Biochemist: Which surface does this minibinder cover? The target is the lactose/cellobiose-specific IIB subunit of a PTS system from Coriobacteriales.

Target sequence: MSSNTYQALVCCRAGVASSQMLKIKCDQVISEEGYPIETRTGTIADIDSFAGDLVITMSDLAEDLEAHAGVAHALGIRDIVNKQEIKDKLQSFLEAVGADQ

Starting binder, 94 residues: SNELRRLYNRLLRALAAGDRKAALKVIEQFLEAVKRLFGDKYAEKYMEAKRMANIFRRSKKKADKGDEDGKENARIAGKLFAMFAKEFVQLADN

Folding the sequences together gives this model.
């Protein structure tokens, strides 16, 4: 019964398998830490219409998104199986948005 | 002769047996065969397969030391690599 859960789009430039694995690892960290974040996978085309709070992607795409005004927060993951990296970056996001809520 | 299909079938058997050493060897042979057969024709698909292979390799090193995350990550990466391998077999078959 959560009414204040951040919405995250997980996508990768190169395809479906990377997005699936990244979502799996993100969900593991979210569950382990109790973060109020829900994830879904999507495509690069979904980014333009995504109304949520966060895009989680690989480092190469995140760099491109930082140059675009339409994405409020983007996280670039270098190693999609590195749960500590994912945890650190999700925590940073929550700290950035939690001060306003 | 259907080199990719033989490698694909060998990969499936190694993964089903949990034989990470055999699976990695076949993964590497498969990527070499794809590069030889297609060159740069399917570069995006090749990059995805290679990314899964790299994750498999790194995860195997951890799994060999008893790391449970390594075992899980190798299993997932192997399964996702096999998905791409099947696609390349289909491309080679016309």
């Amino acid at each position: 019964m959560s009414s204040n859960t951040y919405q995250a789009l997980v996508c990768c430039r190169a395809g479906v398998a990377s997005s699936q694995m990244l979502k799996i690892k993100c969900d593991q960290v979210i569950s382990e830490e109790g973060y109020p974040i829900e994830t879904r996978t999507g495509t690069i085309a979904d980014i333009d219409s995504f109304a949520g709070d966060l895009v989680i992607t690989m480092s190469d795409l995140a760099e491109d998104l930082e140059a675009h005004a339409g994405v409020a927060h983007a996280l670039g993951i270098r190693d999609i199986v590195n749960k500590q990296e994912i945890k650190d970056k999700l925590q940073s996001f929550l700290e950035a948005v939690g001060a306003d809520q | 002769s259907n080199e990719l299909r033989r490698l694909y079938n060998r990969l499936l058997r190694a993964l089903a047996a949990g034989d990470r050493k055999a699976a990695l060897k076949v993964i590497e042979q498969f990527l070499e065969a794809v590069k030889r057969l297609f060159g740069d024709k399917y570069a995006e698909k090749y990059m995805e397969a290679k990314r899964m292979a790299n994750i498999f390799r790194r995860s195997k090193k951890k799994a060999d030391k008893g790391d449970e995350d390594g075992k899980e990550n190798a299993r997932i990466a192997g399964k996702l690599f096999a998905m791409f391998a099947k696609e390349f077999v289909q491309l080679a078959d016309n």

Structural biologist: Binder helices 3 and 4 cover the target's A14–G15 loop, the following helix from V16 to Q28, and a second loop at D79–V81. All structures and outcomes here come from computation, with none measured by experiment.

Biochemist: Call the best design so far the reference, with each trial built on it and judged against it. What does the binder change E48→D + R51→A do?

Structural biologist: Predicted affinity increases greatly, and this becomes the reference. On helix 3, E48 lies against target A14 and G15 and hydrogen-bonds to S18. D48 keeps those contacts, touches A17, and adds hydrogen bonds to the backbone of V16, A17 and S18. Position 51 only grazes target S18 either way. Binder M52 gains target M21, while binder L80 loses A17.

The shorter carboxylate probably suits the free backbone NH groups at the start of the target helix, although the two swaps aren't separated here.

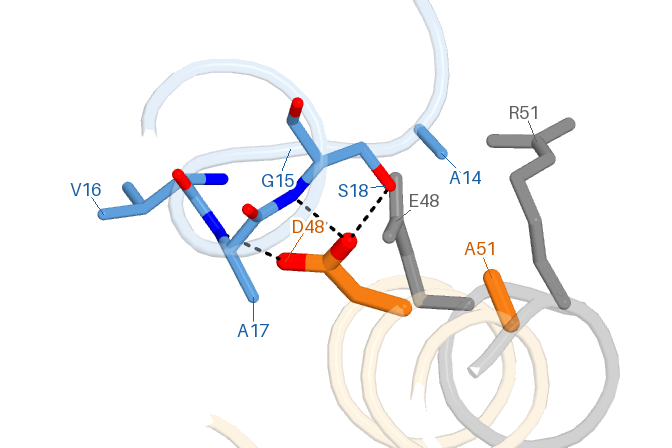
E48→D + R51→A beside target A14 through S18, with old side chains gray, new ones orange and target residues blue. The close-ups each come from a single predicted structure, whose polar contacts are dashed; the description keeps to bonds found in a majority of the models.

Biochemist: What about E72→D, on helix 4?

Structural biologist: It is superior by the score and is carried forward. Aspartate retains glutamate's hydrogen bond to target Q28 and adds a salt bridge to K25, while binder L80 regains target A17. The shorter side chain seems to place its charge better.

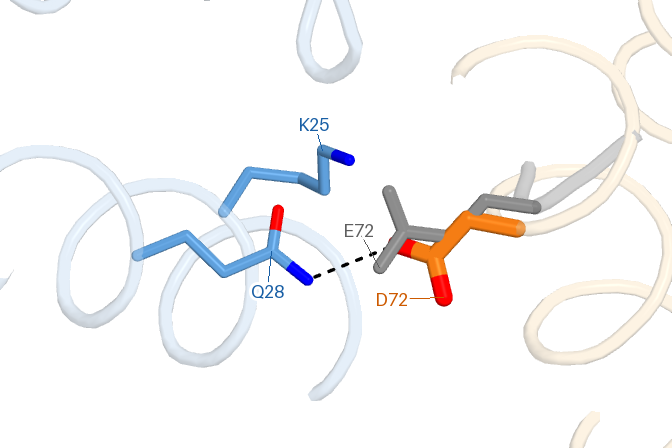
E72→D with target K25 and Q28.

Biochemist: And E44→L + D69→E?

Structural biologist: The pair is predicted to be tolerated, without gain, so the reference stays. Position 44 on helix 3 only brushes target A14 as either residue. On helix 4, the longer E69 rests against target K83, which D69 hardly reaches, but that closer contact brings no net benefit.

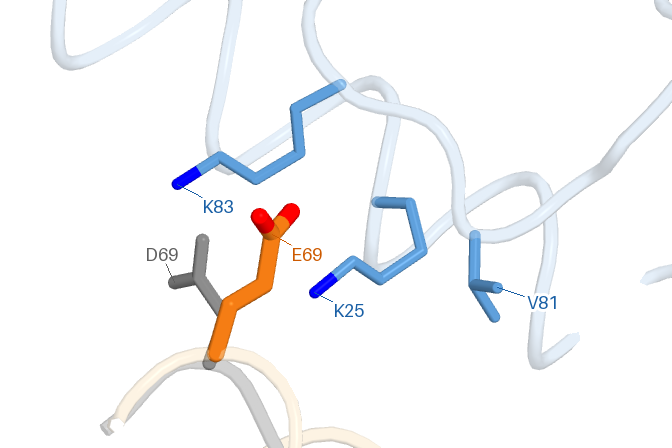
D69→E near target K25, V81 and K83.

Biochemist: How does D48→Y fare?

Structural biologist: It is far inferior by the score. Tyrosine still meets target A14 and G15, but all of aspartate's hydrogen bonds to V16, A17 and S18 disappear. Binder M52 also loses target S18 and M21, and binder L80 loses A17. A bulky neutral ring apparently cannot replace a compact carboxylate at this helix end.

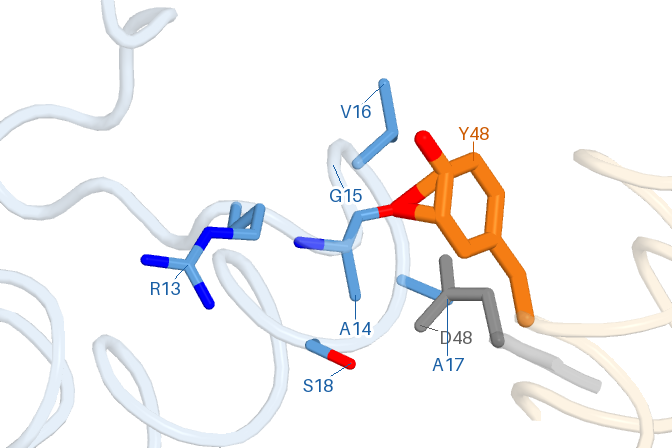
D48→Y with target R13 through S18.

Biochemist: What happens with D69→E + F84→V?

Structural biologist: Predicted affinity increases, and both swaps join the reference. E69 again reaches target K83. V84, also on helix 4, keeps only a trace of phenylalanine's contact with target A17. Binder L80 loses A17, and binder N73 loses target M21. These contacts don't readily explain the gain. The earlier neutral pair containing D69→E hints that valine matters, but neither swap is tested alone.

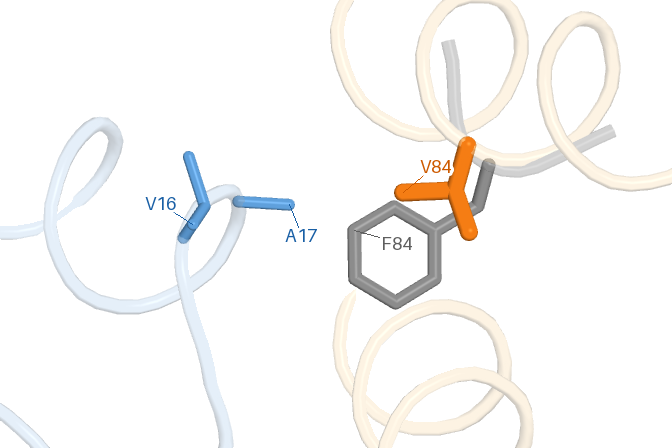
F84→V beside target V16 and A17.

Biochemist: What does D72→L do?

Structural biologist: The score is about level, so D72 stays. Leucine gives up the salt bridge to target K25 and the hydrogen bond to Q28, which it merely skims. However, binder E69 now pairs with K25, and binder N73 contacts target M21. The neighboring acid may be covering for the lost one.

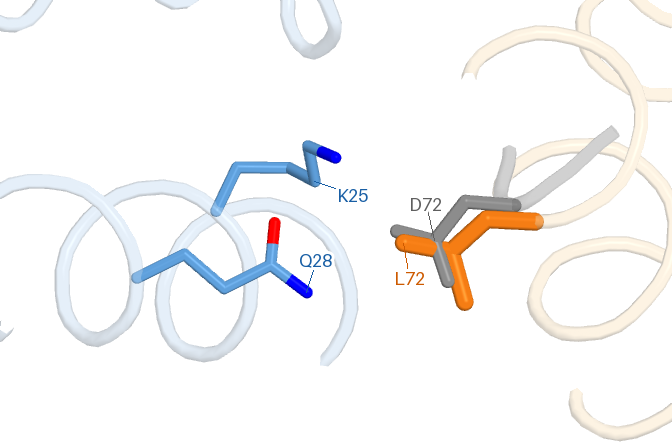
D72→L with target K25 and Q28.

Biochemist: And A51→Y?

Structural biologist: Predicted affinity is essentially unchanged, and the reference keeps alanine. Tyrosine leans against target S18 and I80, where alanine scarcely reaches S18, and binder N73 picks up target M21. There appears to be room for a ring, but little reward for filling it.

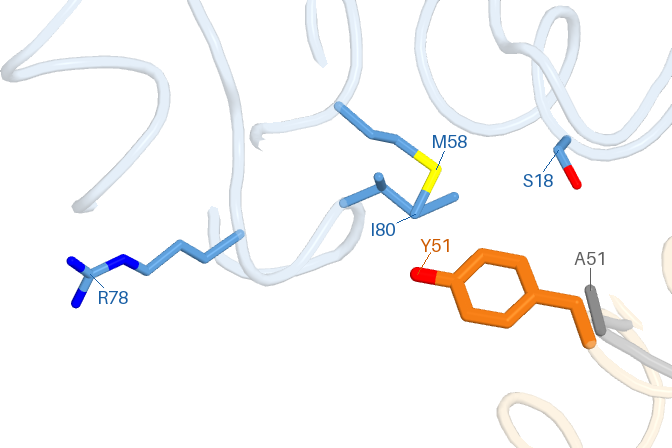
A51→Y among target S18, M58, R78 and I80.

Biochemist: How about M52→G + D72→Y?

Structural biologist: That is predicted to be severely damaging. M52 on helix 3 spans target A17, S18 and M21, whereas glycine holds no lasting contact. Y72 trades the bonds to target K25 and Q28 for glancing contact with I24 and Q28. Binder I55 loses target V81, and binder I76 loses I24, although binder E69 gains K25 and binder L80 gains A17.

Since leucine is tolerated at 72, I suspect the missing methionine, along with glycine's tendency to loosen helices. Tyrosine could still contribute.

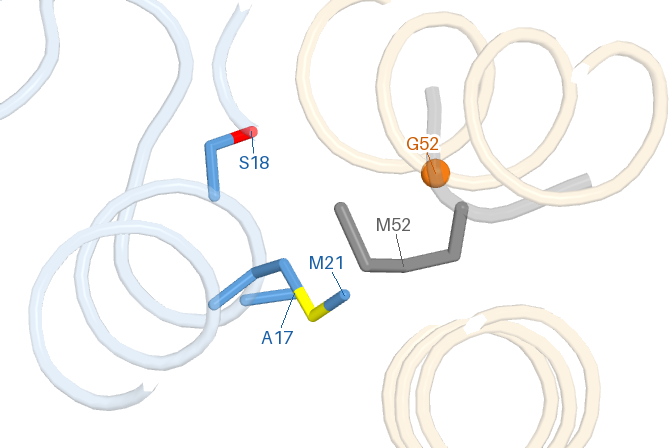
M52→G opposite target A17, S18 and M21.

Biochemist: What comes of E44→D + I55→M?

Structural biologist: Predicted affinity decreases. Position 44 remains at the fringe of target A14. I55 on helix 3 fits against a hydrophobic patch of target M21, I80 and V81, and methionine misses V81. A flexible, unbranched chain may fit this patch less well, though the swap isn't isolated.

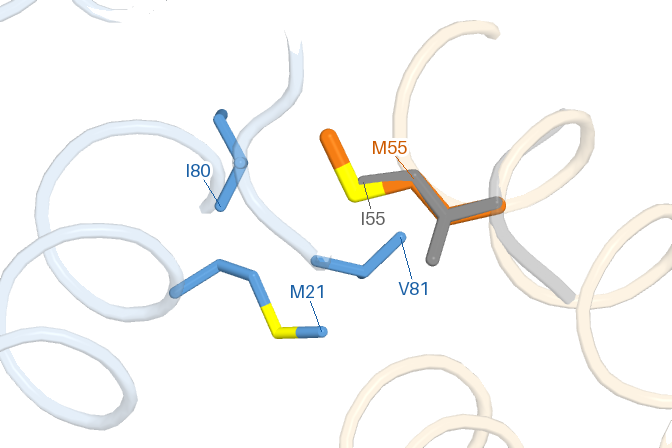
I55→M with target M21, I80 and V81.

Biochemist: And I55→F + N73→M?

Structural biologist: By the score, it is far inferior. F55 contacts target M21 and I80 but loses V81. On helix 4, N73 hydrogen-bonds to target K25 and touches V81, while methionine simply lies along M21 and K25. Binder D72 also loses its hydrogen bond to target Q28. Disturbing the hydrophobic fit and the polar contacts together plausibly accounts for the drop.

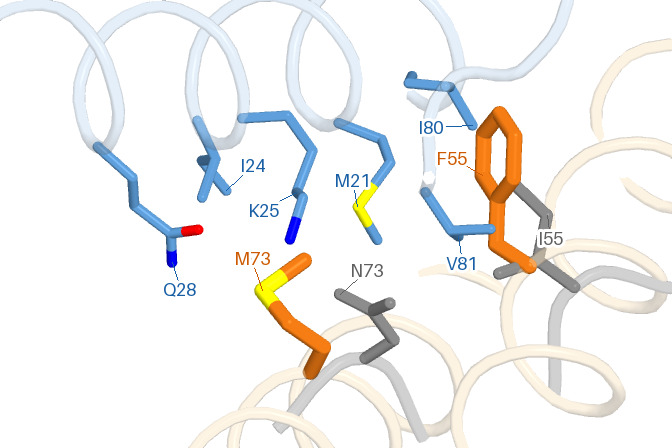
I55→F + N73→M amid target M21, I24, K25, Q28, I80 and V81.

Biochemist: What about M83→L?

Structural biologist: It is predicted to be tolerated, leaving the reference as it is. Binder M83 on helix 4 reaches target A17, and leucine has no persistent partner. That contact seems dispensable.

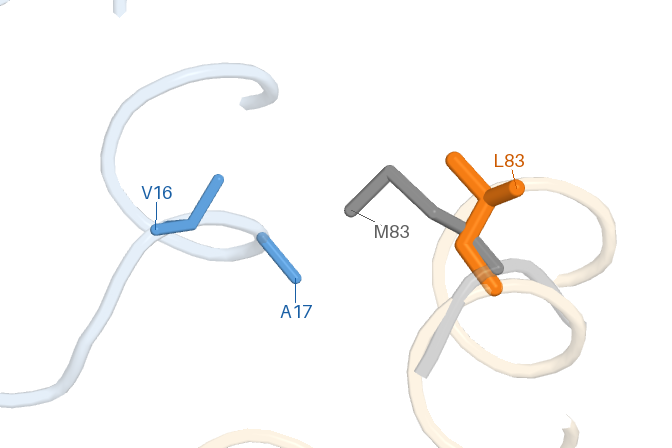
M83→L near target V16 and A17.

Biochemist: How does K41→E + R58→E come out?

Structural biologist: About even with the reference, so neither swap is kept. Binder position 41 sits in a loop and has no regular target contact either way. R58 on helix 3 forms a salt bridge with target D79, which glutamate loses. Salt bridges exposed to water often contribute little net energy, and that may apply here.

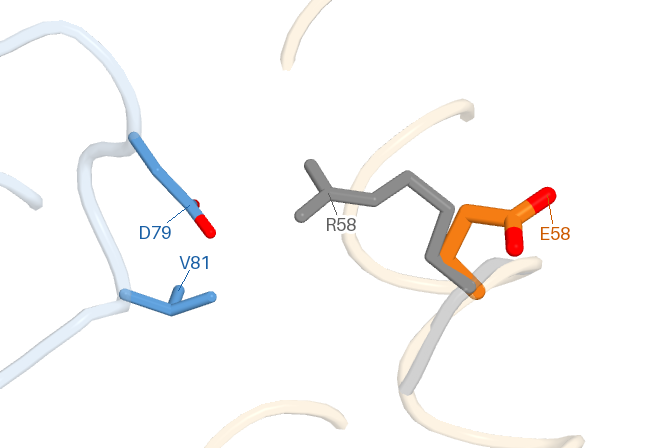
R58→E with target D79 and V81.

Biochemist: What does I55→F do alone?

Structural biologist: It is predicted to be damaging. This time the ring meets target I80 and V81 but loses M21, so in neither trial does it cover isoleucine's whole patch. Shape seems to count beyond hydrophobicity. The penalty is smaller than with N73→M included, suggesting that replacing asparagine adds a cost in that pair.

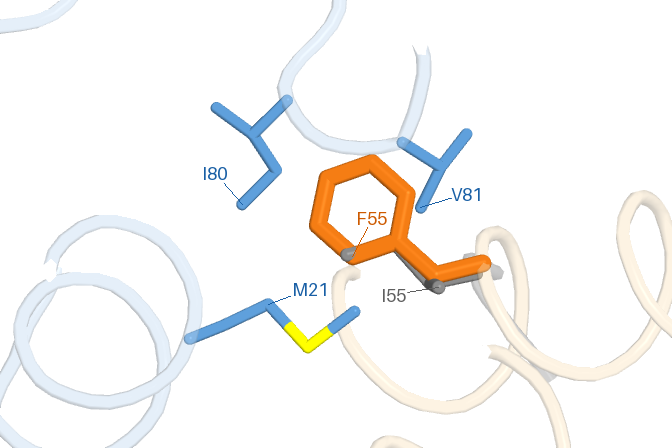
I55→F against target M21, I80 and V81.

Biochemist: And A51→Q + E69→D?

Structural biologist: Predicted affinity hardly moves, and the reference stands. Q51 skims target A14, M58 and I80 as well as S18, while D69 lets go of target K83. Unless the effects cancel, neither position is very demanding.

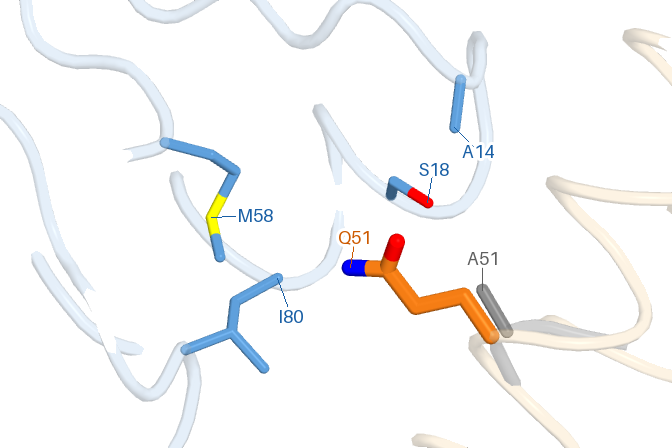
A51→Q near target A14, S18, M58 and I80.

Biochemist: What about E44→D + R58→E?

Structural biologist: These swaps are predicted to be tolerated, but aren't adopted. D44 grazes target A14 as glutamate does, and the bridge to target D79 again goes without evident cost. This also makes methionine the likelier cause of the decline with E44→D + I55→M.

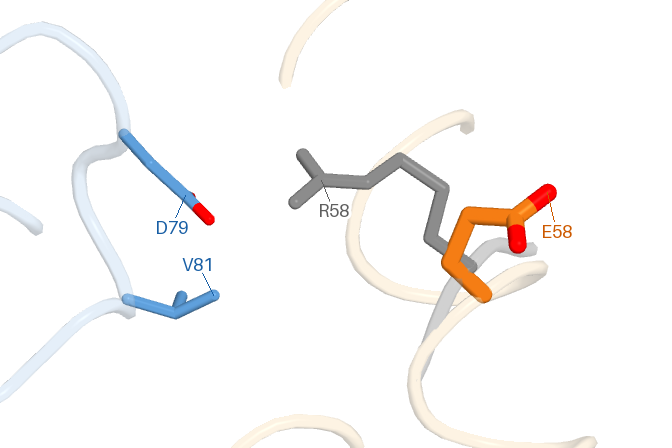
R58→E beside target D79 and V81.

Biochemist: How does L37→R fare?

Structural biologist: It is comparable by the score, so leucine remains. The position is on binder helix 2, and neither side chain engages the target consistently, which fits the lack of effect.

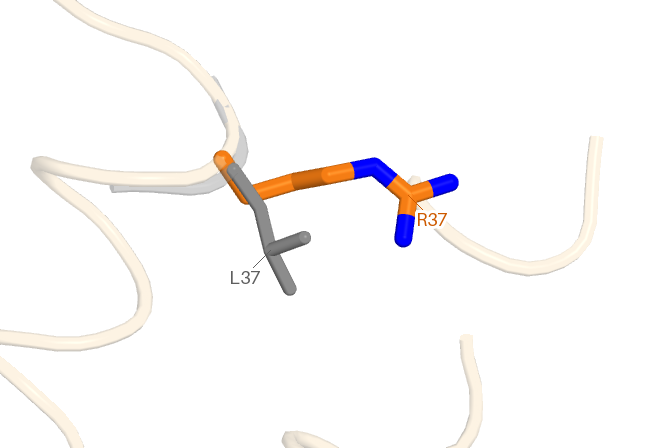
L37→R, with no target residue near enough to draw.

Biochemist: And I55→G + N73→E?

Structural biologist: Predicted affinity decreases sharply. The binder can't be placed reliably on the target, so I can't describe new contacts. Glycine removes the side chain that covers target M21, I80 and V81, and glutamate replaces the amide that bonds to K25. Either change could be responsible, or both.

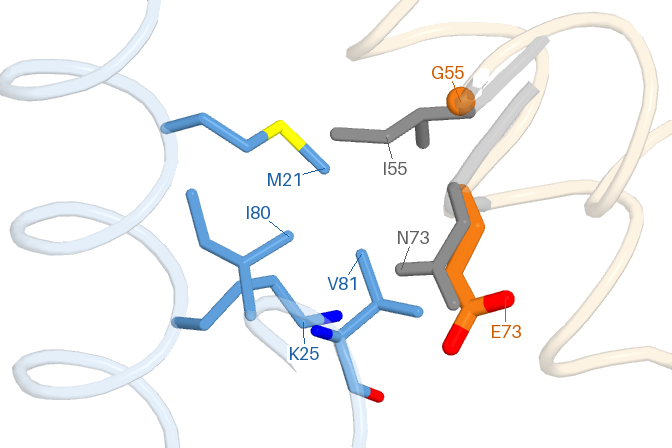
I55→G + N73→E laid onto the earlier design's pose, with target M21, K25, I80 and V81.

Biochemist: What happens with I55→V?

Structural biologist: Valine is predicted to be tolerated, though the reference keeps isoleucine. It still reaches target M21, I80 and V81, only more lightly. Both residues branch at the beta carbon, so that compact shape may suit the patch better than methionine's length or phenylalanine's bulk.

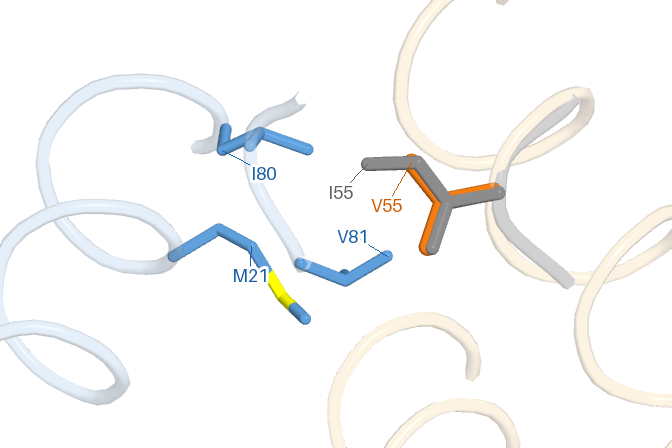
I55→V with target M21, I80 and V81.

Biochemist: And D72→S?

Structural biologist: The score is much the same, and D72 is retained. Serine loses the bonds to target K25 and Q28, but binder E69 takes up K25, just as it does with leucine at 72. This may explain why aspartate helps when introduced, yet is replaceable once E69 is present.

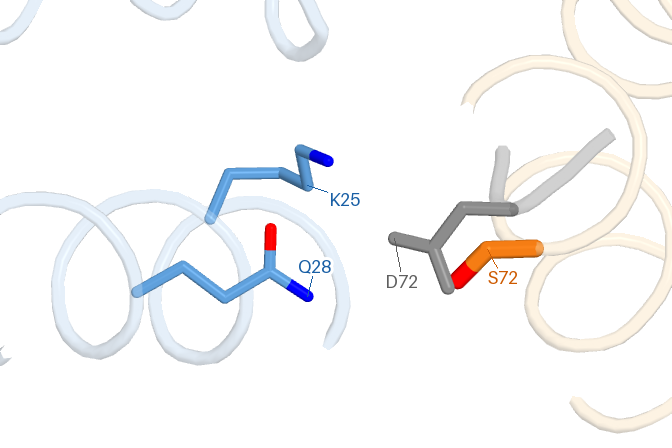
D72→S near target K25 and Q28.

Biochemist: Which design is best overall?

Structural biologist: The one carrying E48→D + R51→A + D69→E + E72→D + F84→V. It is far superior to the start by the score, and its interface is predicted with confidence.

Its sequence: SNELRRLYNRLLRALAAGDRKAALKVIEQFLEAVKRLFGDKYAEKYMDAKAMANIFRRSKKKADKGDEEGKDNARIAGKLFAMVAKEFVQLADN

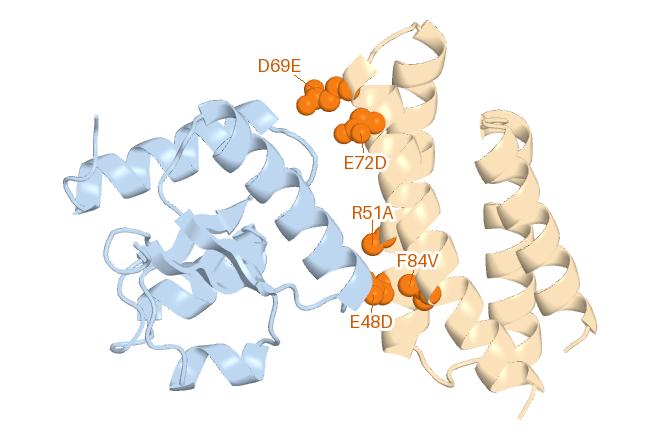
The whole final complex, with the target pale blue, the binder pale orange and side chains that differ from the start as orange spheres.

Biochemist: So what does this target want from a binder?

Structural biologist: The predictions favor a short carboxylate at binder position 48, hydrogen-bonded to the backbone of target V16, A17 and S18. Beside it they favor hydrophobic cover, with methionine at 52 across target A17, S18 and M21, and isoleucine or valine at 55 against M21, I80 and V81. Binder I76 and L80 also flank target M21, though no swap tests them.

Around target K25 and Q28, they favor asparagine at binder 73 and an acid within reach of the lysine, either D72 or apparently E69. Binder positions 37, 41, 44, 51, 58 and 83 look permissive, and 84 needs no aromatic ring.

The predictions argue against tyrosine at 48, and against phenylalanine or probably methionine at 55. On the evidence of paired swaps, they also disfavor glycine at 52 or 55 and replacing N73.